The target was the MazG nucleotide pyrophosphohydrolase domain protein from Leptospira weilii, shown here as a sequence that may be one domain of it: MIPNEVFEKIILERIRQESLREEGKFKYTAATPCLREELKLSILVEEVGEVAKCLNESQHGTHALEKELIQIMAVCLAWLESDSFR
The starting design was an antibody Fv, with its heavy (H:) and light (L:) chains each numbered sequentially: VH: EVQLVESGGGVVQPGRSLRLSCAASGFTFSRYAMHWVRQAPGRGLEWVAVIWGDGSTKHYVDSVKGRFTISRDNSKNTLYLQMNSLRAEDTAVYFCASNARPYYPFIKYWGQGTLVTVSS VL: DIQMTQSPSSLSASVGDRVTITCRASQSVSFFLNWYQQKPGKAPNLLIFAASYRNSGVPSRFSGSGSGTEFTLTISSLQPEDFAAYYCLQSYNYPFTFGQGTRLEIK

The predicted pose of the binder on its target:
Amino acid sequence: MIPNEVFEKIILERIRQESLREEGKFKYTAATPCLREELKLSILVEEVGEVAKCLNESQHGTHALEKELIQIMAVCLAWLESDSFR
Amino acid sequence: EVQLVESGGGVVQPGRSLRLSCAASGFTFSRYAMHWVRQAPGRGLEWVAVIWGDGSTKHYVDSVKGRFTISRDNSKNTLYLQMNSLRAEDTAVYFCASNARPYYPFIKYWGQGTLVTVSS
Amino acid sequence: DIQMTQSPSSLSASVGDRVTITCRASQSVSFFLNWYQQKPGKAPNLLIFAASYRNSGVPSRFSGSGSGTEFTLTISSLQPEDFAAYYCLQSYNYPFTFGQGTRLEIK
Repeated sequence: MIPNEVFEKIILERIRQESLREEGKFKYTAATPCLREELKLSILVEEVGEVAKCLNESQHGTHALEKELIQIMAVCLAWLESDSFR
Repeated sequence: EVQLVESGGGVVQPGRSLRLSCAASGFTFSRYAMHWVRQAPGRGLEWVAVIWGDGSTKHYVDSVKGRFTISRDNSKNTLYLQMNSLRAEDTAVYFCASNARPYYPFIKYWGQGTLVTVSS
Repeated sequence: DIQMTQSPSSLSASVGDRVTITCRASQSVSFFLNWYQQKPGKAPNLLIFAASYRNSGVPSRFSGSGSGTEFTLTISSLQPEDFAAYYCLQSYNYPFTFGQGTRLEIK
């Protein structure tokens, strides 16, 4: 089972992302209706790149890595929310 | 536009049964957890039951366990509440409600309610 | 079951007042706390979800705060349309439970 704490962090990040989109700071998320599947993949790959950057720059402490992994999982959750899955 | 429309309320005697329906539109019904929430006249809100989008999981408030059954027909975009062995304390307006998004436990969308009166 | 205790149960206030409504949980509900407004004869309307996020279209005078066991809804400058009943709801564990409600009336 996924620990409640990790699931709560993923949900909080998703709420934060949708709030920023509603404010106009993001044009879309992977959950946005009618978004091309290839663009959703591009969003996810960008987040994987942030993990790679974190590791390559020898980030100290586990908080930075955890944050990037939570963001990857949030993109996956957004994609699962989307109209790709009727 | 999300719409939820309840039906099936009425006046019934204690011990009898009633089935409520809720017609849903404006969203992919099968993806959303659906709830029943009731409000006795002049009283506060009481959560009654939930059914998950695929029908796999149901939960109830203790006062209705064994008497009420929540169900859904995803091919008809319809939520149901079967209410058996009705008691006077079940008298309430019954609201159909839906989560804001799939997987999120935040109720956002509500019907206008249907009145159930249980009296001798 | 998680008990939600809401205070005050009723409140008289004037247009322009700042009002605060508190909801306390018998055990932690993390951030899974929601606030609803209900006018007579109408369905509840979602104001705040996840403790502090305003639902789309909700005026900025409404704000929510708190986490864990204590939560607050604040209306910074009361308007005539804000006279209604207010409810908190925990959606952390089943059964979901509402607070008893707060009636906000014109003074």
The structures and binding effects described here are all computed rather than measured, and experiments might show something different.

Step 1 combined four swaps: H:S30D in CDR-H1, H:R101E in CDR-H3, L:Y53F in CDR-L2 and L:Y92F in CDR-L3. The modelled interaction became much weaker, and the parent was kept. In the parent, H:R101 formed salt bridges with the target's E18 and E81, despite lying close to the like-charged R14. L:Y53 rested against I15 and S19, L:Y92 made only slight contact with E8, and H:S30 had no lasting contact. The model could not place the variant reliably, so its new contacts are unknown. A glutamate at H:101 would probably have been repelled by the two target acids, but the four swaps were not separated.

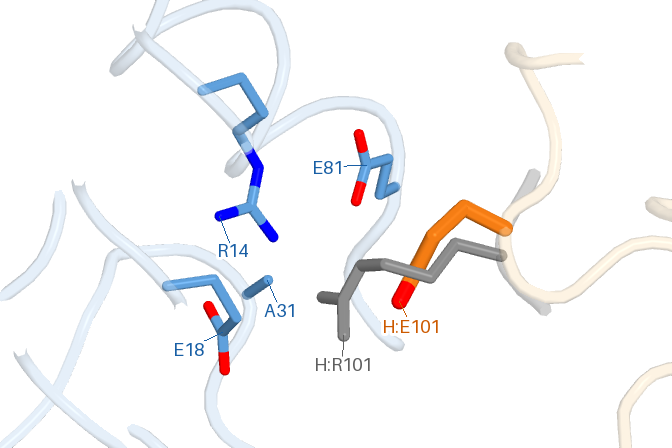
Close-up of H:R101E with the target's R14, E18, A31 and E81; the old side chain is gray, the new one orange and the target's residues blue. These views use one predicted model apiece and draw its polar contacts as dashes; the description keeps to bonds found in a majority of the models.

Step 2 tested H:R31D, a reversal of charge in CDR-H1. The modelled interaction weakened, so the arginine stayed. H:R31 had hydrogen-bonded to the backbone of the target's L80 and F85 and lain against the F85 ring. The aspartate instead formed a salt bridge with R86. Elsewhere, L:Y92 gained a hydrogen bond to E8, while H:Y103 lost its contacts with L80 and E81. One new ion pair apparently did not make up for the contacts given up, perhaps because the shorter aspartate offered less surface to the target.

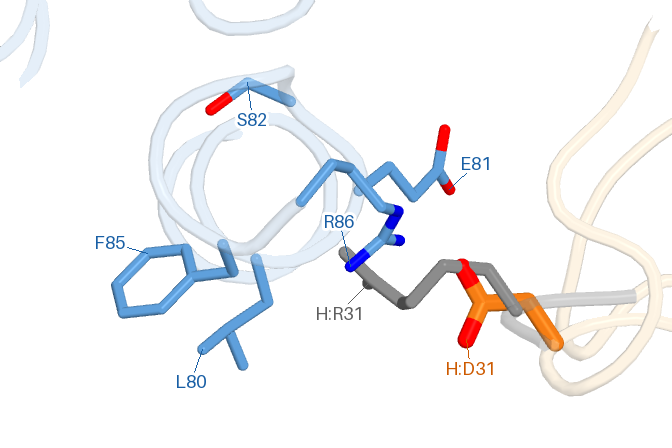
Close-up of H:R31D with the target's L80, E81, S82, F85 and R86.

Step 3 replaced an aromatic residue in CDR-L1 with a smaller aliphatic one, L:F31V. The modelled interaction was essentially unchanged, and the parent was retained. L:F31 had touched the target's E8, I11 and L12, whereas the valine reached only L12. H:F106 picked up a contact with I11 and L:Y92 a hydrogen bond to E8, although L:Y53 lost S19. These gains may have offset the smaller side chain, which was still hydrophobic and still met the leucine.

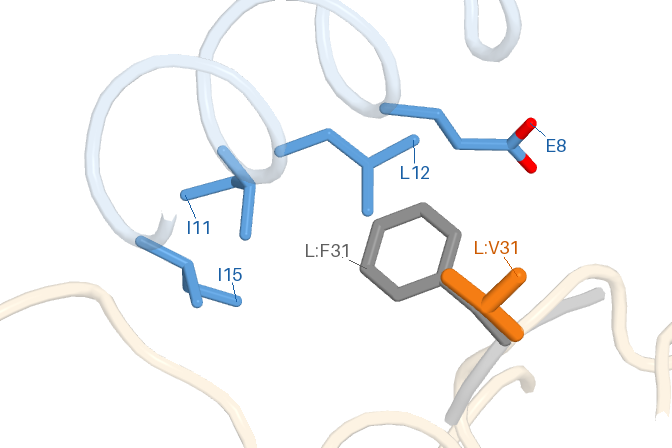
Close-up of L:F31V with the target's E8, I11, L12 and I15.

Step 4 moved to the neighbouring CDR-L1 position with L:F32R. This time the modelled interaction grew stronger, and the design carrying L:R32 became the parent. The phenylalanine had lain against the target's E8; the arginine formed a salt bridge with it, a natural pairing of opposite charges that probably helped. The rest of the interface shifted too. H:R101 and H:P102 came into contact with E81 and L:Y53 with R16, while H:Y104 lost its contact with I11 and its hydrogen bonds to R14 and E81.

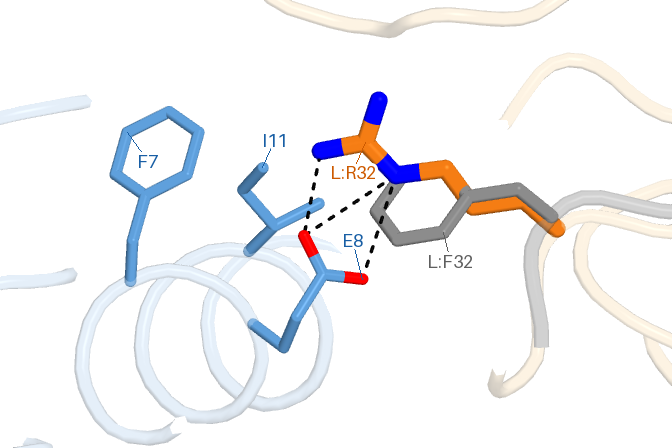
Close-up of L:F32R with the target's F7, E8 and I11.

Step 5 placed an acid in the middle of CDR-H3 with H:Y103D. The modelled interaction became much weaker, and the tyrosine was kept. In the parent, H:Y103 sat against the target's L77, L80 and E81. No reliable placement was obtained for the variant, so the contacts of the aspartate cannot be described. As a single swap, however, it ties the loss to this position. A small, negatively charged side chain is likely to be a poor match for two leucines and a glutamate.

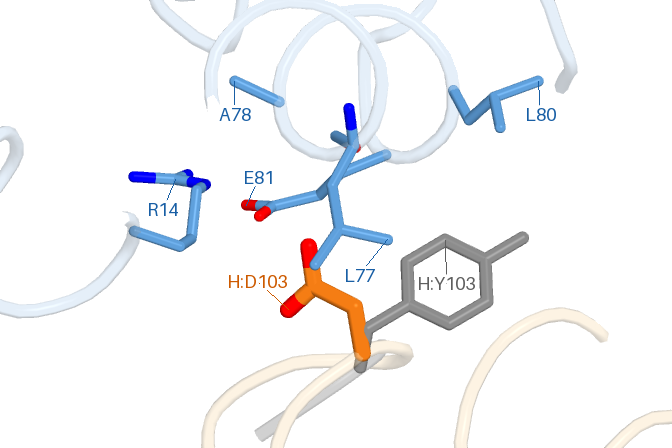
Close-up of H:Y103D, with the variant laid onto the earlier design's pose, and the target's R14, L77, A78, L80 and E81.

Step 6 was L:F49K, at a framework position just before CDR-L2. The modelled interaction weakened, and the phenylalanine remained. L:F49 had been in contact with the target's I15. The lysine left that residue and formed a salt bridge with E22, while the adjacent L:A50 moved into contact with I15. The new ion pair did not compensate in the prediction, which suggests that hydrophobic cover over the isoleucine was worth more here than an added charge.

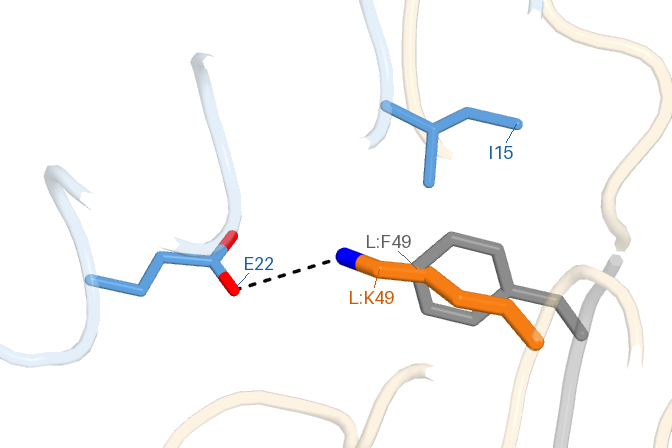
Close-up of L:F49K with the target's I15 and E22.

Step 7 exchanged a CDR-H3 aromatic for a small polar residue, H:Y104N. The modelled interaction was weaker, and the parent did not change. H:Y104 had rested on the target's R14 and I15, but the asparagine kept no lasting contact with the target. Next to it, H:Y103 also lost its contact with E81. The likely reason is size: asparagine has too little surface to replace a tyrosine ring.

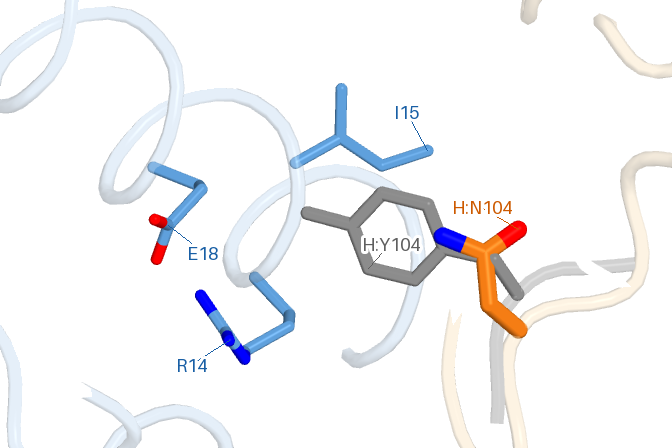
Close-up of H:Y104N with the target's R14, I15 and E18.

Step 8 returned to H:103 with a larger aromatic, H:Y103W. The modelled interaction stayed at about the same level, so the tyrosine was carried on. The tryptophan kept the contacts with the target's L77 and E81 but not the one with L80, and H:Y104 lost its contact with R14. Set beside the aspartate at this position, the result suggests that a broad aromatic surface matters more than the exact identity of the ring.

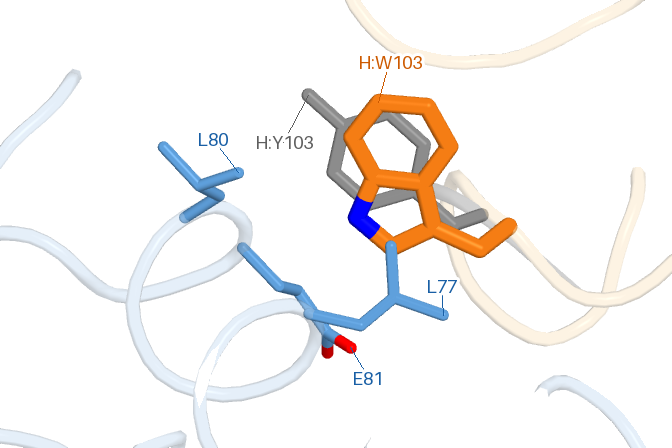
Close-up of H:Y103W with the target's L77, L80 and E81.

Step 9 brought together H:W52S in CDR-H2, H:F106N in CDR-H3, and L:Y92R and L:F96W in CDR-L3. The modelled interaction became stronger, and all four swaps passed into the new parent. The contacts do not explain why. H:52 and L:96 had no lasting contact with the target before or after, H:N106 lost the phenylalanine's contact with I15, and L:R92 touched E8 only lightly, as the tyrosine had. L:R32 now lay against E8 as well, but H:Y103 lost L80 and E81, and H:Y104 lost R14. The gain therefore belongs to the group, with no single swap entitled to the credit.

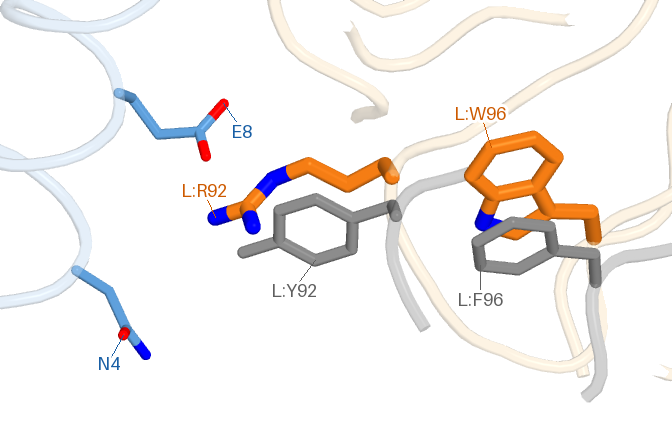
Close-up of L:Y92R and L:F96W with the target's N4 and E8.

Step 10 tested H:P105T, again in CDR-H3. The modelled interaction weakened, and the proline was kept. H:P105 had been in contact with the target's I11; the threonine had no lasting contact, although H:Y103 regained E81. Threonine is more polar than proline, which may suit it less to a place beside an isoleucine.

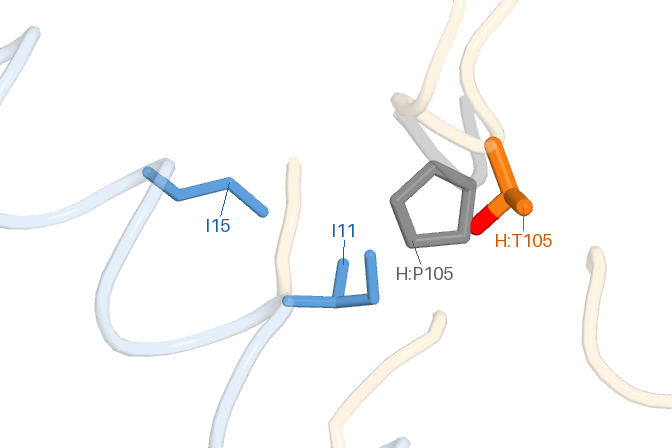
Close-up of H:P105T with the target's I11 and I15.

Step 11 made four swaps at once: H:R31F in CDR-H1, H:Y103R in CDR-H3, L:F49L in the framework and L:A50N in CDR-L2. The modelled interaction became much weaker, and none was adopted. In the parent, H:R31 hydrogen-bonded to the backbone of the target's L80 and F85 and touched F85, H:Y103 met L77, and both L:F49 and L:A50 met I15. The variant had no reliable placement. All four positions had been in contact with the target, so disturbing them together may have cost more than any one change, but their shares cannot be told apart.

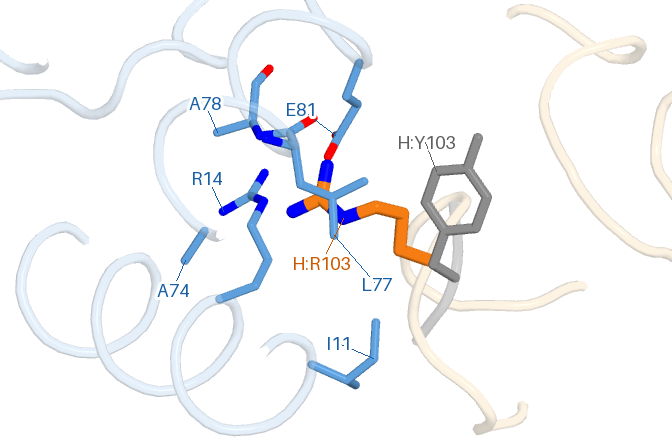
Close-up of H:Y103R, with the variant laid onto the earlier design's pose, and the target's I11, R14, A74, L77, A78 and E81.

Step 12 revisited L:32 with L:R32M. The modelled interaction became stronger, and the methionine entered the parent. The arginine had both lain against the target's E8 and formed a salt bridge with it; the methionine kept the contact but gave up the ion pair. By this point L:R92 was also near E8, so a second arginine there may have been dispensable.

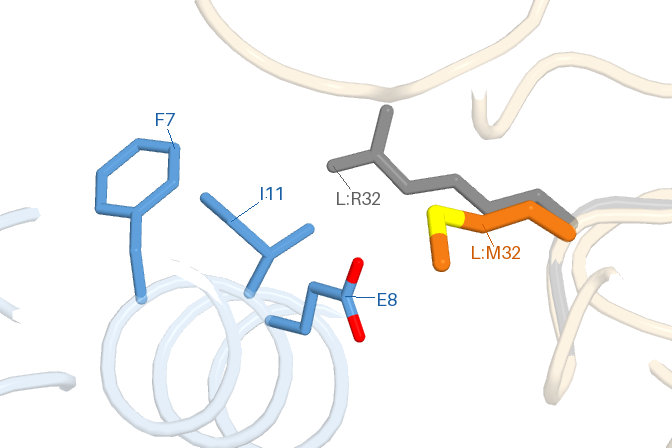
Close-up of L:R32M with the target's F7, E8 and I11.

Step 13 introduced an acid in CDR-L2 with L:Y53E. The modelled interaction weakened, and the tyrosine stayed. L:Y53 had touched the target's I15, R16 and S19. The glutamate kept I15 and gained a hydrogen bond to S19, but lost R16, and no salt bridge with that arginine appeared. The loss of the ring's broad surface is the likeliest cause.

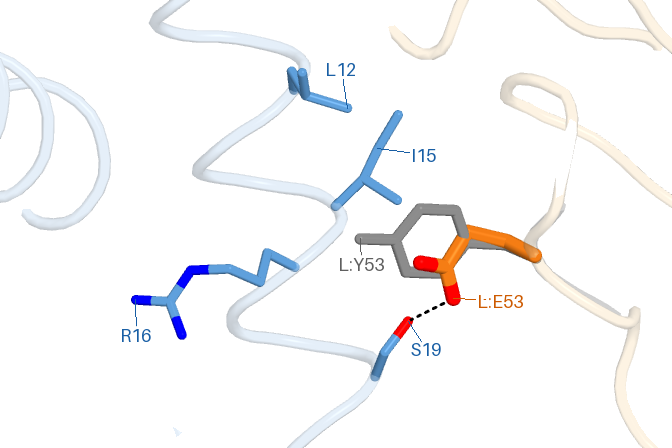
Close-up of L:Y53E with the target's L12, I15, R16 and S19.

Step 14 joined H:N99D and H:A100G in CDR-H3 with L:S91E and L:R92Y in CDR-L3. The modelled interaction became much weaker, and the parent stood. L:R92 had formed a salt bridge with the target's E8, which the tyrosine replaced with a hydrogen bond. The other three positions had no lasting contact before or after. H:P105 lost I11 and L:M32 lost E8, while H:Y103 gained L80 and E81 and H:R31 a hydrogen bond to the backbone of S82. Removing a positive charge near E8 while adding a negative one at L:91 may have hurt, though the swaps were not tested apart.

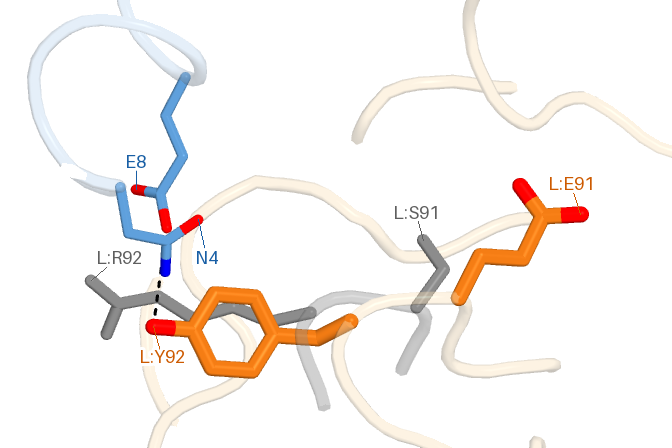
Close-up of L:R92Y and L:S91E with the target's N4 and E8.

Step 15 combined H:A100G and H:Y103F in CDR-H3 with L:Y53P in CDR-L2 and L:R92Y in CDR-L3. The modelled interaction was again much weaker, and the parent was unchanged. H:F103 gave up the target's I11 but met L77, L80 and E81. L:P53 kept only faint contact with I15 and S19 and none with R16. L:Y92 exchanged the salt bridge with E8 for a hydrogen bond and direct contact, and L:S30 also hydrogen-bonded to E8. The smaller proline may have cost surface, but the bundle leaves the cause open.

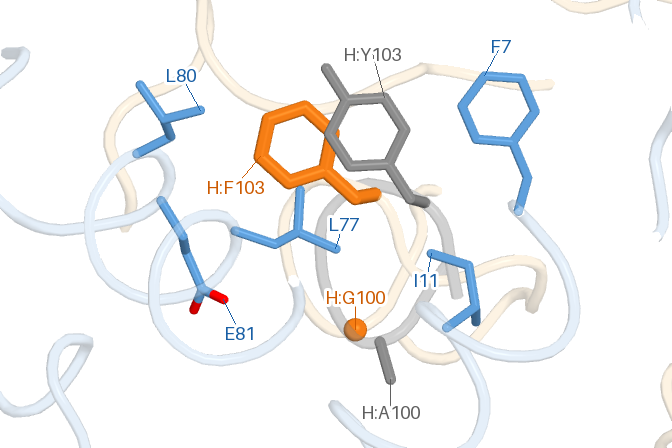
Close-up of H:Y103F and H:A100G with the target's F7, I11, L77, L80 and E81.

The best design was therefore the one reached at step 12, which carries H:W52S, H:F106N, L:F32M, L:Y92R and L:F96W relative to the start. Its modelled interaction was much stronger than that of the starting design, and its predicted interface was held with moderate confidence: VH: EVQLVESGGGVVQPGRSLRLSCAASGFTFSRYAMHWVRQAPGRGLEWVAVISGDGSTKHYVDSVKGRFTISRDNSKNTLYLQMNSLRAEDTAVYFCASNARPYYPNIKYWGQGTLVTVSS VL: DIQMTQSPSSLSASVGDRVTITCRASQSVSFMLNWYQQKPGKAPNLLIFAASYRNSGVPSRFSGSGSGTEFTLTISSLQPEDFAAYYCLQSRNYPWTFGQGTRLEIK

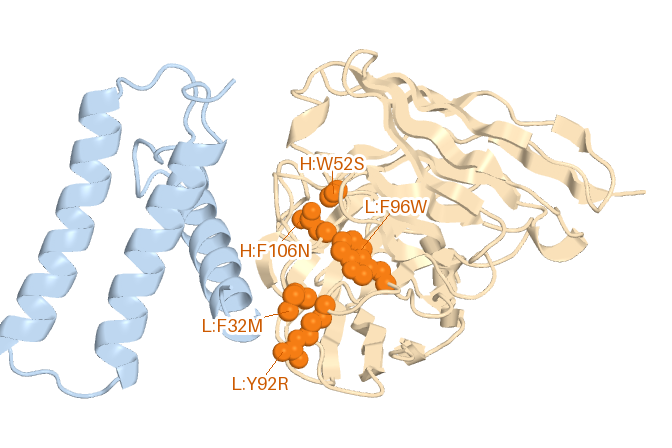
The whole final complex, with the target pale blue, the binder pale orange and the side chains that differ from the start shown as orange spheres.

Taken together, the predictions favor a binder that lays aromatic and other hydrophobic side chains over the target's I11, I15 and L77, and sets positive charge beside its acids. In CDR-H3, H:103 called for a broad aromatic: tyrosine and tryptophan were about equal, and aspartate was much worse. H:Y104 and H:P105 were each worth keeping over a small or more polar replacement. On the light chain, L:F49 was preferred to lysine and L:Y53 to glutamate, while L:31 accepted either phenylalanine or valine.

Charge paid off only in certain places. H:R31 was favored over aspartate, and H:R101 faces E18 and E81, where an acid is best avoided, although its reversal was tried only in a group. Near E8, arginine at L:32 improved on phenylalanine, and methionine later improved on arginine. L:R92 arrived in a group that helped and was removed in two groups that hurt, which hints at its value without proving it. New salt bridges at H:31 and L:49 did not make up for the contacts they replaced, so an ion pair gained at the expense of an established contact deserves caution.